Nanobody mutations at the surface of a molluscan phosphodiesterase

An isoleucine on one strand of the target, a molluscan phosphodiesterase or one domain of it, marks where the starting nanobody's CDR1 and CDR3 loops meet. Nearby, CDR2 faces a loop and a helix bearing acidic side chains. All structures and binding outcomes here are predictions from modeled complexes, not measurements.

Target sequence: MGNGSSFEQAKTVFLEINGKEEKIIFSRHTSSRDIHELIAQAANVNKHAIITLRDRNGAHVSVSPTMPQNTSANPYKVHAKDPPAPTGKI

Starting nanobody: QVQLVESGGGLAKPGGSLRLSCVATGTILRIFIAGWYRQAPGKDRELVAEINQRGGAYYADSVKGRFTISRDDAKNAVYLQMSDLKSEDTAVYYCNIIVNTDDDDDDGADEYWGQGTRVTVSS

Predicted structure:
Amino acid sequence: MGNGSSFEQAKTVFLEINGKEEKIIFSRHTSSRDIHELIAQAANVNKHAIITLRDRNGAHVSVSPTMPQNTSANPYKVHAKDPPAPTGKI
Amino acid sequence: QVQLVESGGGLAKPGGSLRLSCVATGTILRIFIAGWYRQAPGKDRELVAEINQRGGAYYADSVKGRFTISRDDAKNAVYLQMSDLKSEDTAVYYCNIIVNTDDDDDDGADEYWGQGTRVTVSS
């Protein structure tokens, strides 16, 4: 009885990264920074990378502990790129 | 099949320390989330501390600054260092983990609970 279990609070989010499926699992207590770093690790990119998530309809998905849970059939597409260089790029 | 074995509970005096251990047996590929919960007699089970895959920790307000959660993925172990123990910390403590146990077509993750280890803090 009661609210002694909090596993309904754990969330699985499926990602598609360069054509490959990955998953991350976190809770409502996981910071957005840690979630961002989980995604960066799954994408094998720098933890400071700029990361954009889009659902199957192309809509942006914010990286946060409250982001919607999805399914492996509808993973969020991950685009990750290095932070912009301040100079020297054309 | 994964089983969790908790240890380290027992009797402590106020201000004392205990270190709880939770070791998973079986084949585990990855621990996504691990946590310690506690349940005192007549009360609901409550989250005490949680550690994510990045090592970030969350603590209930009642234990912040006194308890430290940690994990050792090489041993598939989760620990709770309890310091400055108080009578209100008296409870059965349960380890919980969410893991991936195979690398085939399984897209899910599995949740396991330990059997509980009793902590009694009494003056």

Numbering is sequential along each chain, not by an antibody scheme. Mutations are always in the binder, and each round is compared with the current lead, initially the starting nanobody.

Round 1. Binder Tyr58 rests on target His29, Ile98 on target Phe7 and Ile25, and Asp107 on target Phe14 while hydrogen-bonding to Ser72. Is the Y58F, I98F, D107Y variant predicted to enhance affinity, reduce it or be neutral? Result: Affinity-reducing, by prediction, so the lead stays. Phe58 keeps His29, but Phe98 trades Phe7 for target Ala10, and Tyr107 only grazes the target, losing the hydrogen bond. Binder Tyr37 also leaves target Ser6. The bulkier CDR3 residues may fit poorly.

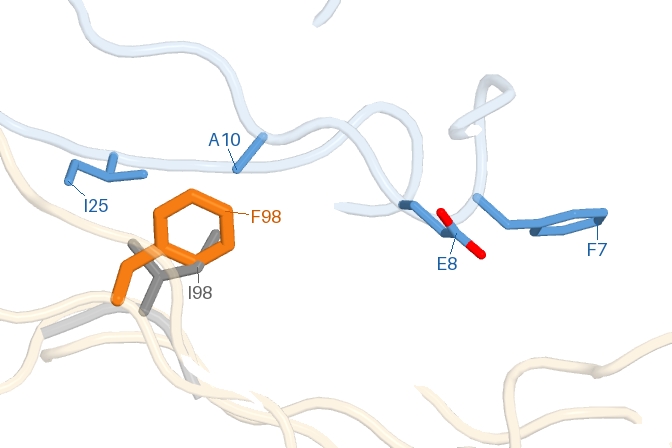
I98F beside target Phe7, Ala10 and Ile25, with the old side chain gray, the new one orange and target residues blue. These views use one predicted model apiece and draw its polar contacts as dashes; only those that persist from model to model count as bonds in the text.

Round 2. Binder Arg54 in CDR2 lies against Asp34, Glu37 and Leu38 of the target helix, forming a salt bridge with Glu37. How does R54L alter the interaction? Result: The predicted interaction is enhanced, and R54L enters the lead. Leucine keeps the same neighbors without the salt bridge. Its size and shape probably suit the patch around Leu38 better than a long, flexible arginine does.

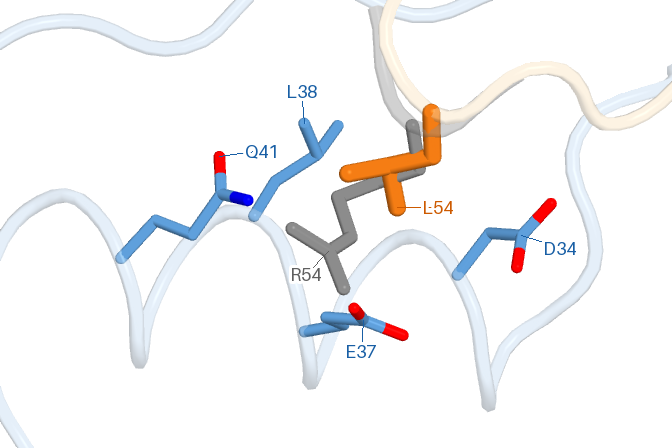
R54L with target Asp34, Glu37, Leu38 and Gln41.

Round 3. Binder Leu54 now sits on that helix, while Asp107 only brushes target Phe14. Is L54D with D107E likely to harm binding? Result: Yes, severe harm is predicted, and the lead stands. No reliable complex emerges. Repulsion between Asp54 and the target's Asp34 and Glu37 is plausible, though the two mutations are not separated.

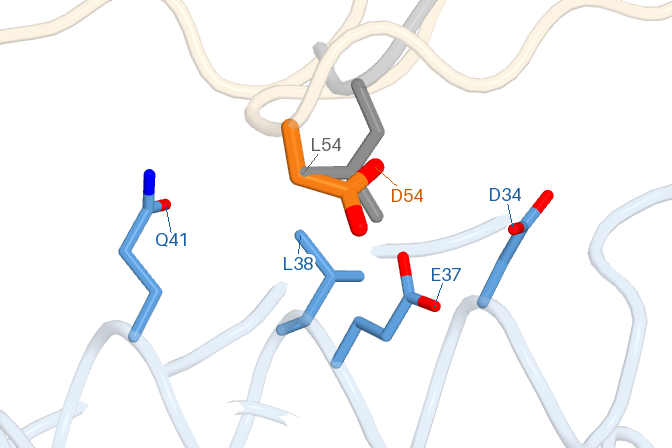
L54D with target Asp34, Glu37 and Leu38.

Round 4. Binder Leu54 covers the helix and Tyr58 leans on target His29. Are L54F and Y58Q worth making? Result: Probably not; binding is predicted to fall sharply, and both are dropped. The placement is too uncertain to read contacts from. A rigid ring at 54 and the loss of one at 58 could each disturb CDR2.

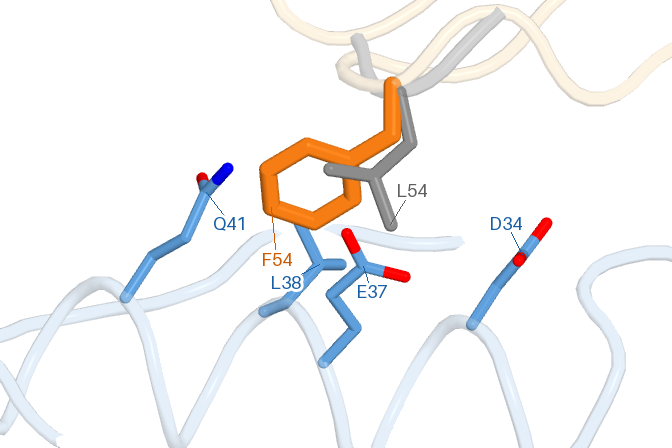
L54F laid onto the earlier pose, with target Asp34, Glu37 and Leu38.

Round 5. Binder Glu50 hydrogen-bonds to target Ser27, alongside Leu54 on the helix and Tyr58 on target His29. How should E50L, L54E and Y58M together be classified? Result: Strongly affinity-reducing in the prediction; the lead is unchanged. Again there is no dependable pose. Leucine cannot make the Ser27 bond and Glu54 would face like charges, but neither explanation is tested alone.

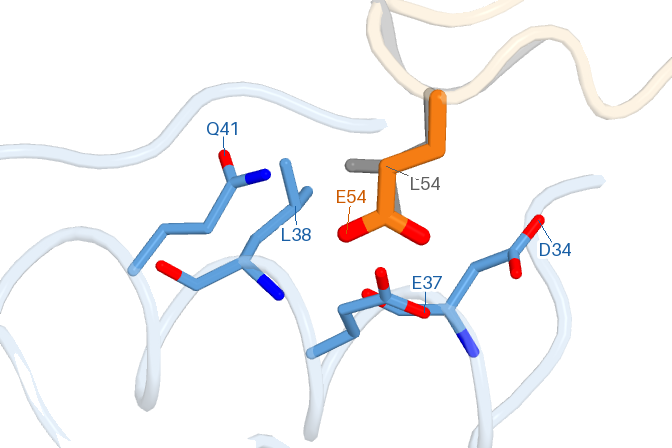
L54E laid onto the earlier pose, with target Asp34, Glu37 and Leu38.

Round 6. Binder Phe32 in CDR1 lies on target Ile25, and Gly56 in CDR2 just reaches target Asp34. What do F32Y and G56S do to the interaction? Result: They enhance it in the model, and both join the lead. Tyr32 stays on Ile25, Ser56 hydrogen-bonds to Asp34, and binder Glu111 gains contact with target Ser6. A small hydroxyl suits a carboxylate partner, although the gain belongs to the pair.

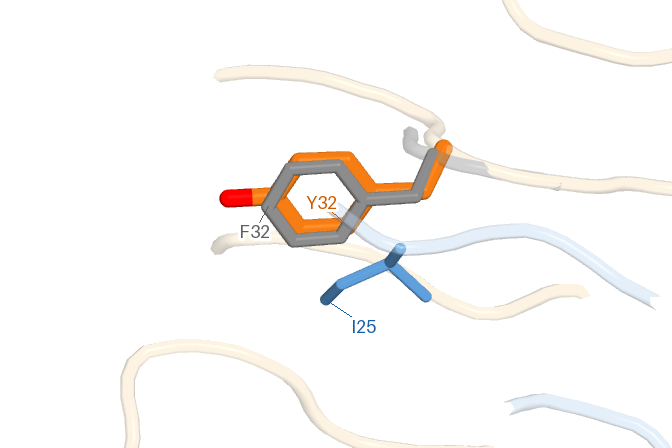
F32Y with target Ile25.

Round 7. Binder Gln53 contacts target Leu38, Ile98 skims target Ala10 and Ile25, and Ala109 skims target Lys23 and Ile25. Are Q53N, I98V and A109E likely to be harmful? Result: Yes, a large loss is expected, and none is kept. Asn53 scarcely reaches Leu38, and binder Glu111 leaves target Ser6. Yet Val98 and Glu109 settle on Ile25, Glu109 hydrogen-bonds to target Thr12, and the framework meets target Met1. The contacts do not readily explain so large a drop.

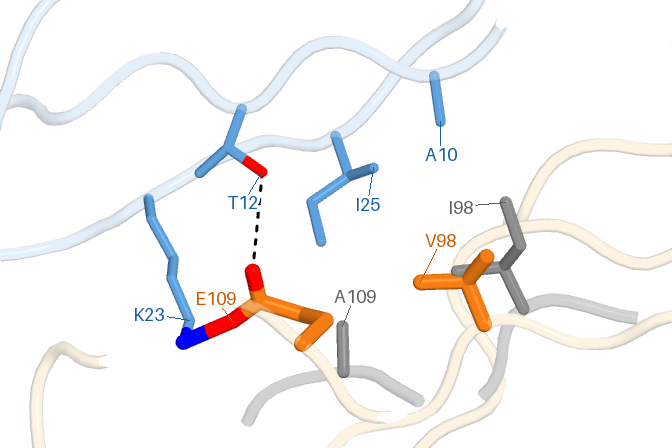
A109E and I98V with target Ala10, Thr12, Lys23 and Ile25.

Round 8. Binder Tyr58 rests on target His29. Is Y58D worth it? Result: Probably not; predicted binding falls, so tyrosine stays. Asp58 keeps the contact and adds a hydrogen bond to His29, which binder Leu47 and Glu50 now also touch. A broad aromatic face apparently serves this histidine better than a small charged partner.

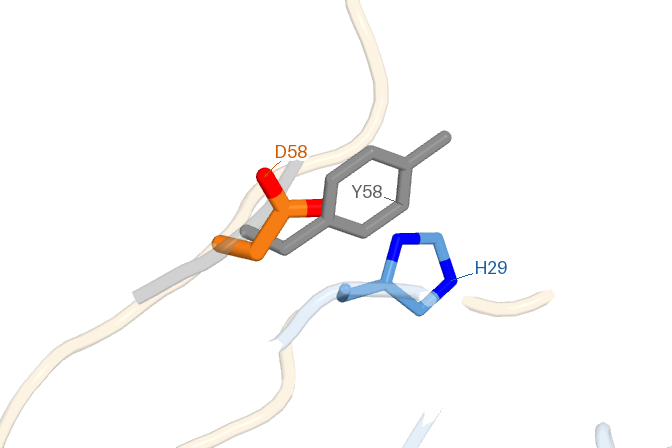
Y58D with target His29.

Round 9. Binder Tyr32 lies on target Ile25, while Asp107 has no stable partner. Which class fits Y32W with D107E? Result: About neutral for predicted affinity, and the lead is retained. Trp32 spreads across target Lys23, Ile24 and Ile25, Glu107 hydrogen-bonds to target Ser72, and binder Glu50 touches target His29. The extra contacts bring no clear gain. The tolerance of Glu107 points toward Asp54 as the trouble in round 3.

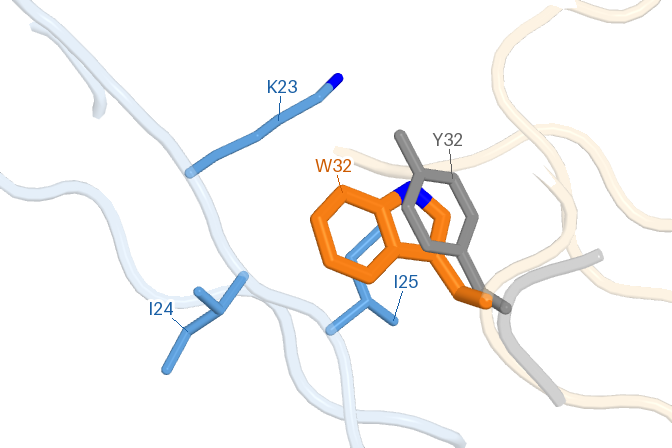
Y32W with target Lys23, Ile24 and Ile25.

Round 10. Binder Leu54 sits on the helix, Asp107 is unengaged, and Gly108 grazes target Lys23. How do L54F, D107L and G108A change the interaction? Result: The modeled interaction is diminished, and the lead holds. Phe54 extends to target Gln41, which binder Gln53 now hydrogen-bonds. Leu107 lies along target Glu21, Glu22 and Lys23, with a backbone hydrogen bond to the last, while Ala108 still only grazes Lys23. Strain from the larger ring or the lost glycine might outweigh these additions.

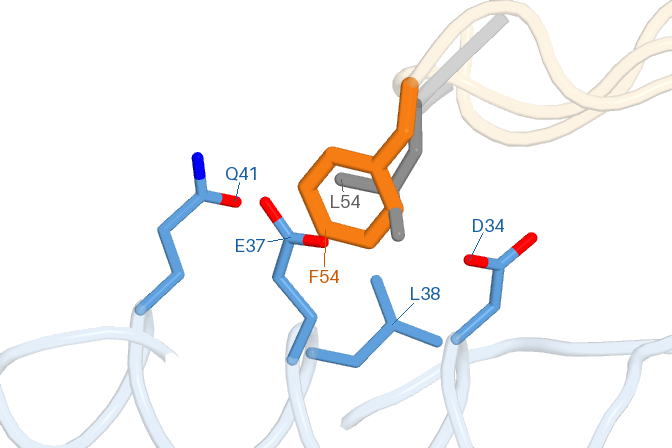
L54F with target Asp34, Glu37, Leu38 and Gln41.

Round 11. Binder Asp104, in the acidic stretch of CDR3, makes no lasting target contact. Is D104T likely to be harmful? Result: No, it is predicted to be roughly neutral, and it is not adopted. Threonine finds no partner either, so this position probably faces solvent.

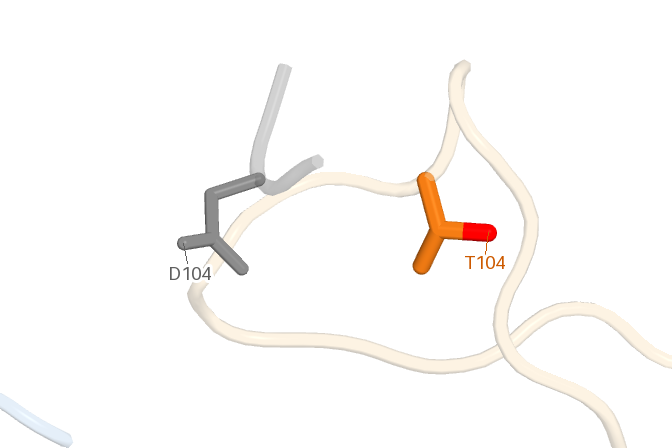
D104T with the old binder laid onto the new pose and no target residue close enough to draw.

Round 12. Binder Glu50 and Asn52 hydrogen-bond to target Ser27 and Asp34, respectively. Is it worth trying E50S with N52K? Result: Probably not; predicted binding drops steeply, and the lead remains. The complex cannot be placed with confidence. Lysine might seem a match for Asp34, but it may be too long here, and serine may be too short to reach Ser27.

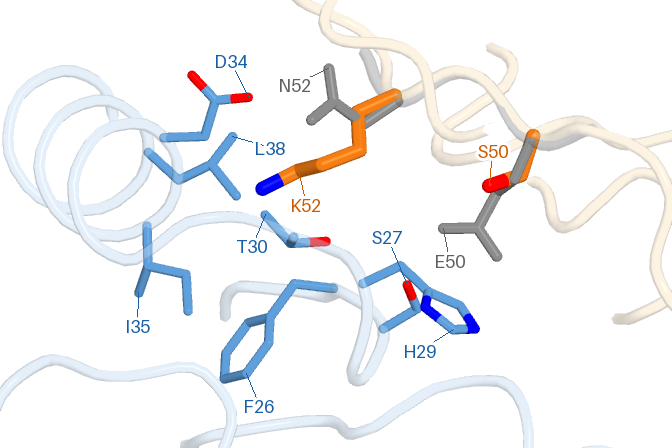
N52K and E50S laid onto the earlier pose, with target Ser27, His29, Thr30 and Asp34.

Round 13. Binder Ile33 contacts target Ile25 and Phe26, Leu54 covers the helix, and Glu111 hydrogen-bonds to target Ser6. How does the I33V, L54I, E111S variant classify? Result: Strongly affinity-reducing, as modeled, and it is set aside. The binder shifts. Val33 loses Phe26, Ser111 loses Ser6 and only brushes target Phe7, and Ile54 keeps the helix while reaching Gln41. Shortened side chains or isoleucine's different branching may be responsible.

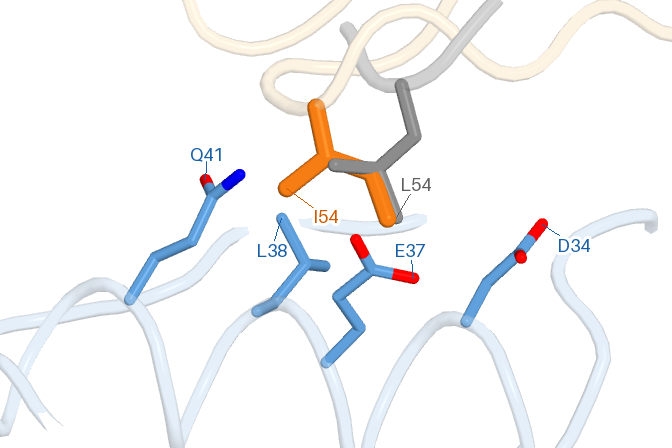
L54I with target Asp34, Glu37, Leu38 and Gln41.

Round 14. Binder Tyr58 leans on target His29, and Asp107 lacks a steady partner. What is the effect of Y58F and D107L? Result: The predicted interaction is essentially unaltered, as is the lead. Phe58 keeps His29, Leu107 skims target Thr12 and Phe14, and binder Glu111 leaves target Ser6. The hydroxyl at 58 appears dispensable, suggesting that the loss in round 1 arose in CDR3.

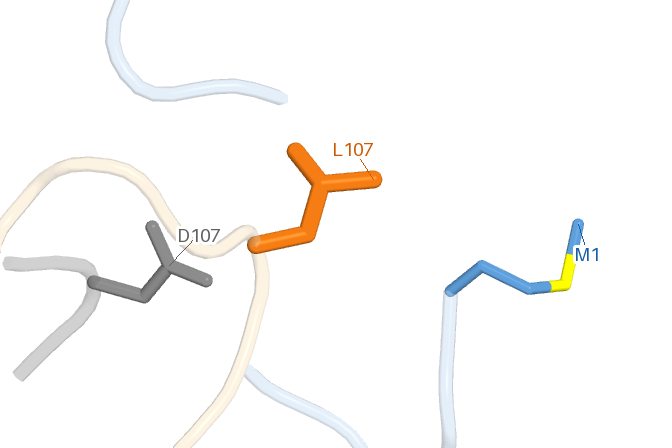
D107L with the old binder laid onto the new pose, showing target Met1.

Round 15. Binder Leu54 lies on the helix, and Gly108 lightly touches target Lys23. Are L54N and G108Q likely to do harm? Result: Yes, a large loss is predicted, and the lead is kept. Asn54 hydrogen-bonds to target Glu37 and still touches Leu38, while Gln108 barely meets Lys23. The binder shifts: its Arg30 gains a salt bridge to target Glu22, but Asn52 loses its bond to target Asp34 and Gln53 leaves Leu38. The new polar links seem not to repay the displacement of CDR2.

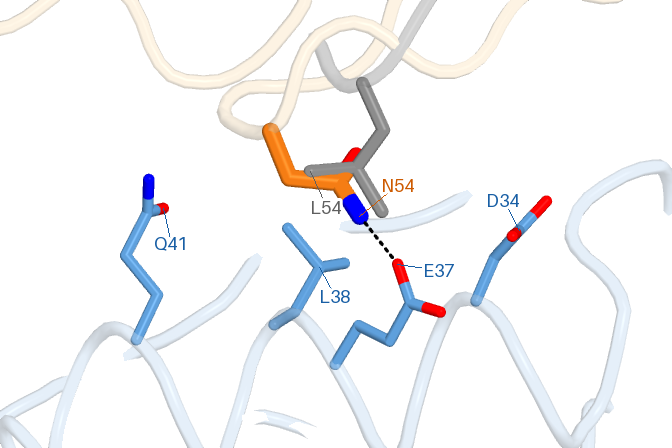
L54N with target Asp34, Glu37 and Leu38.

Round 16. Binder Arg30 in CDR1 and Val99 and Asn100 in CDR3 have no steady target contacts. Are R30K, V99A and N100D worth making? Result: Probably, yes. A gain in binding is predicted, and all three enter the lead. Asp100 forms a salt bridge with target Lys23, while Lys30 and Ala99 remain unengaged. The charge pair is a plausible cause, but the others could help by shaping their loops.

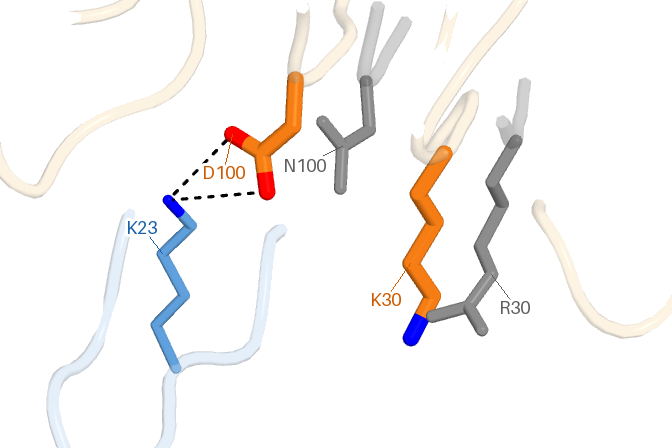
N100D and R30K with target Lys23.

Round 17. Binder Tyr32 contacts target Lys23 and Ile25, which Ala109 grazes, and Ile33 spans target Ile25, Phe26 and Ser27. Which class fits Y32M, I33F and A109P? Result: Affinity-reducing by prediction, so the lead stands. Met32 keeps its partners, Phe33 adds target Ala10, and Pro109 presses on target Thr12, Lys23 and Ile25. Binder Gln53, however, loses target Leu38. Extra bulk over the strand may ease CDR2 away from the helix.

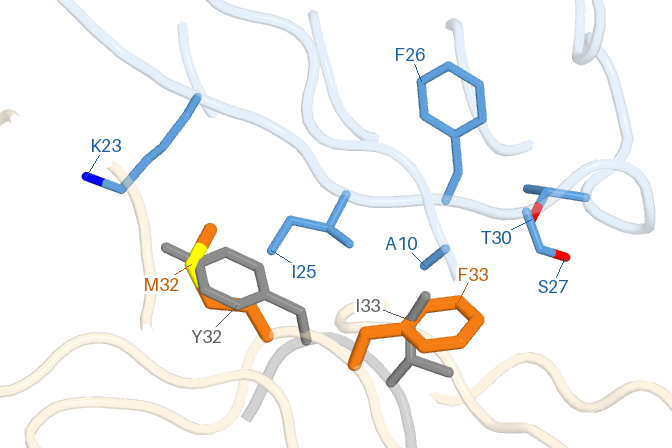
I33F and Y32M with target Ala10, Lys23, Ile25, Phe26 and Ser27.

The best design is the lead from round 16, carrying R30K, F32Y, R54L, G56S, V99A and N100D. It is predicted to bind far better than the start, with a confidently modeled interface.

Final sequence: QVQLVESGGGLAKPGGSLRLSCVATGTILKIYIAGWYRQAPGKDRELVAEINQLGSAYYADSVKGRFTISRDDAKNAVYLQMSDLKSEDTAVYYCNIIADTDDDDDDGADEYWGQGTRVTVSS

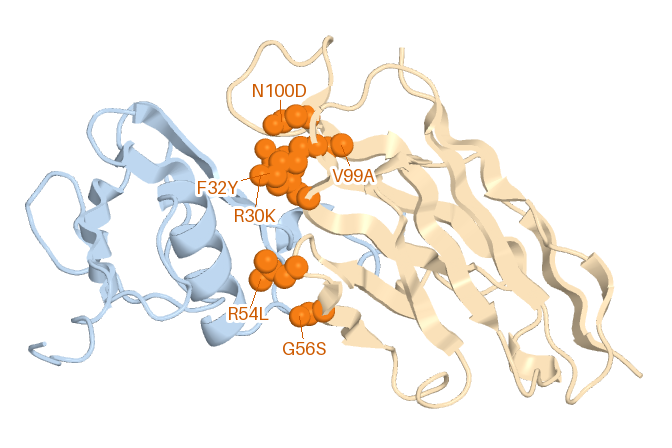
The final complex, with the target pale blue, the binder pale orange and side chains that differ from the start as orange spheres.

On the target's strand, the predictions favor an aromatic residue at binder position 32 and isoleucine at 33 over Ile25, with Asp100 paired to target Lys23. Binder Ile98 meets target Ala10, and framework Tyr37 and Trp113 cover target Phe7. Binder Asp107 ends up bonded to target Ser72 and Lys23, though it tolerates some replacements, as does Asp104.

At the target's helix and adjoining loop, the predictions favor leucine at binder position 54 and Gln53 against Leu38, Asn52 and Ser56 hydrogen-bonding to Asp34, Glu50 bonding to Ser27, and an aromatic ring at 58 against His29. They argue against aspartate at 58 and against acids at 54, where even variants with isoleucine or phenylalanine fare worse, though always alongside other mutations. Added contacts alone are a poor guide; the favored designs keep CDR2 seated on the helix.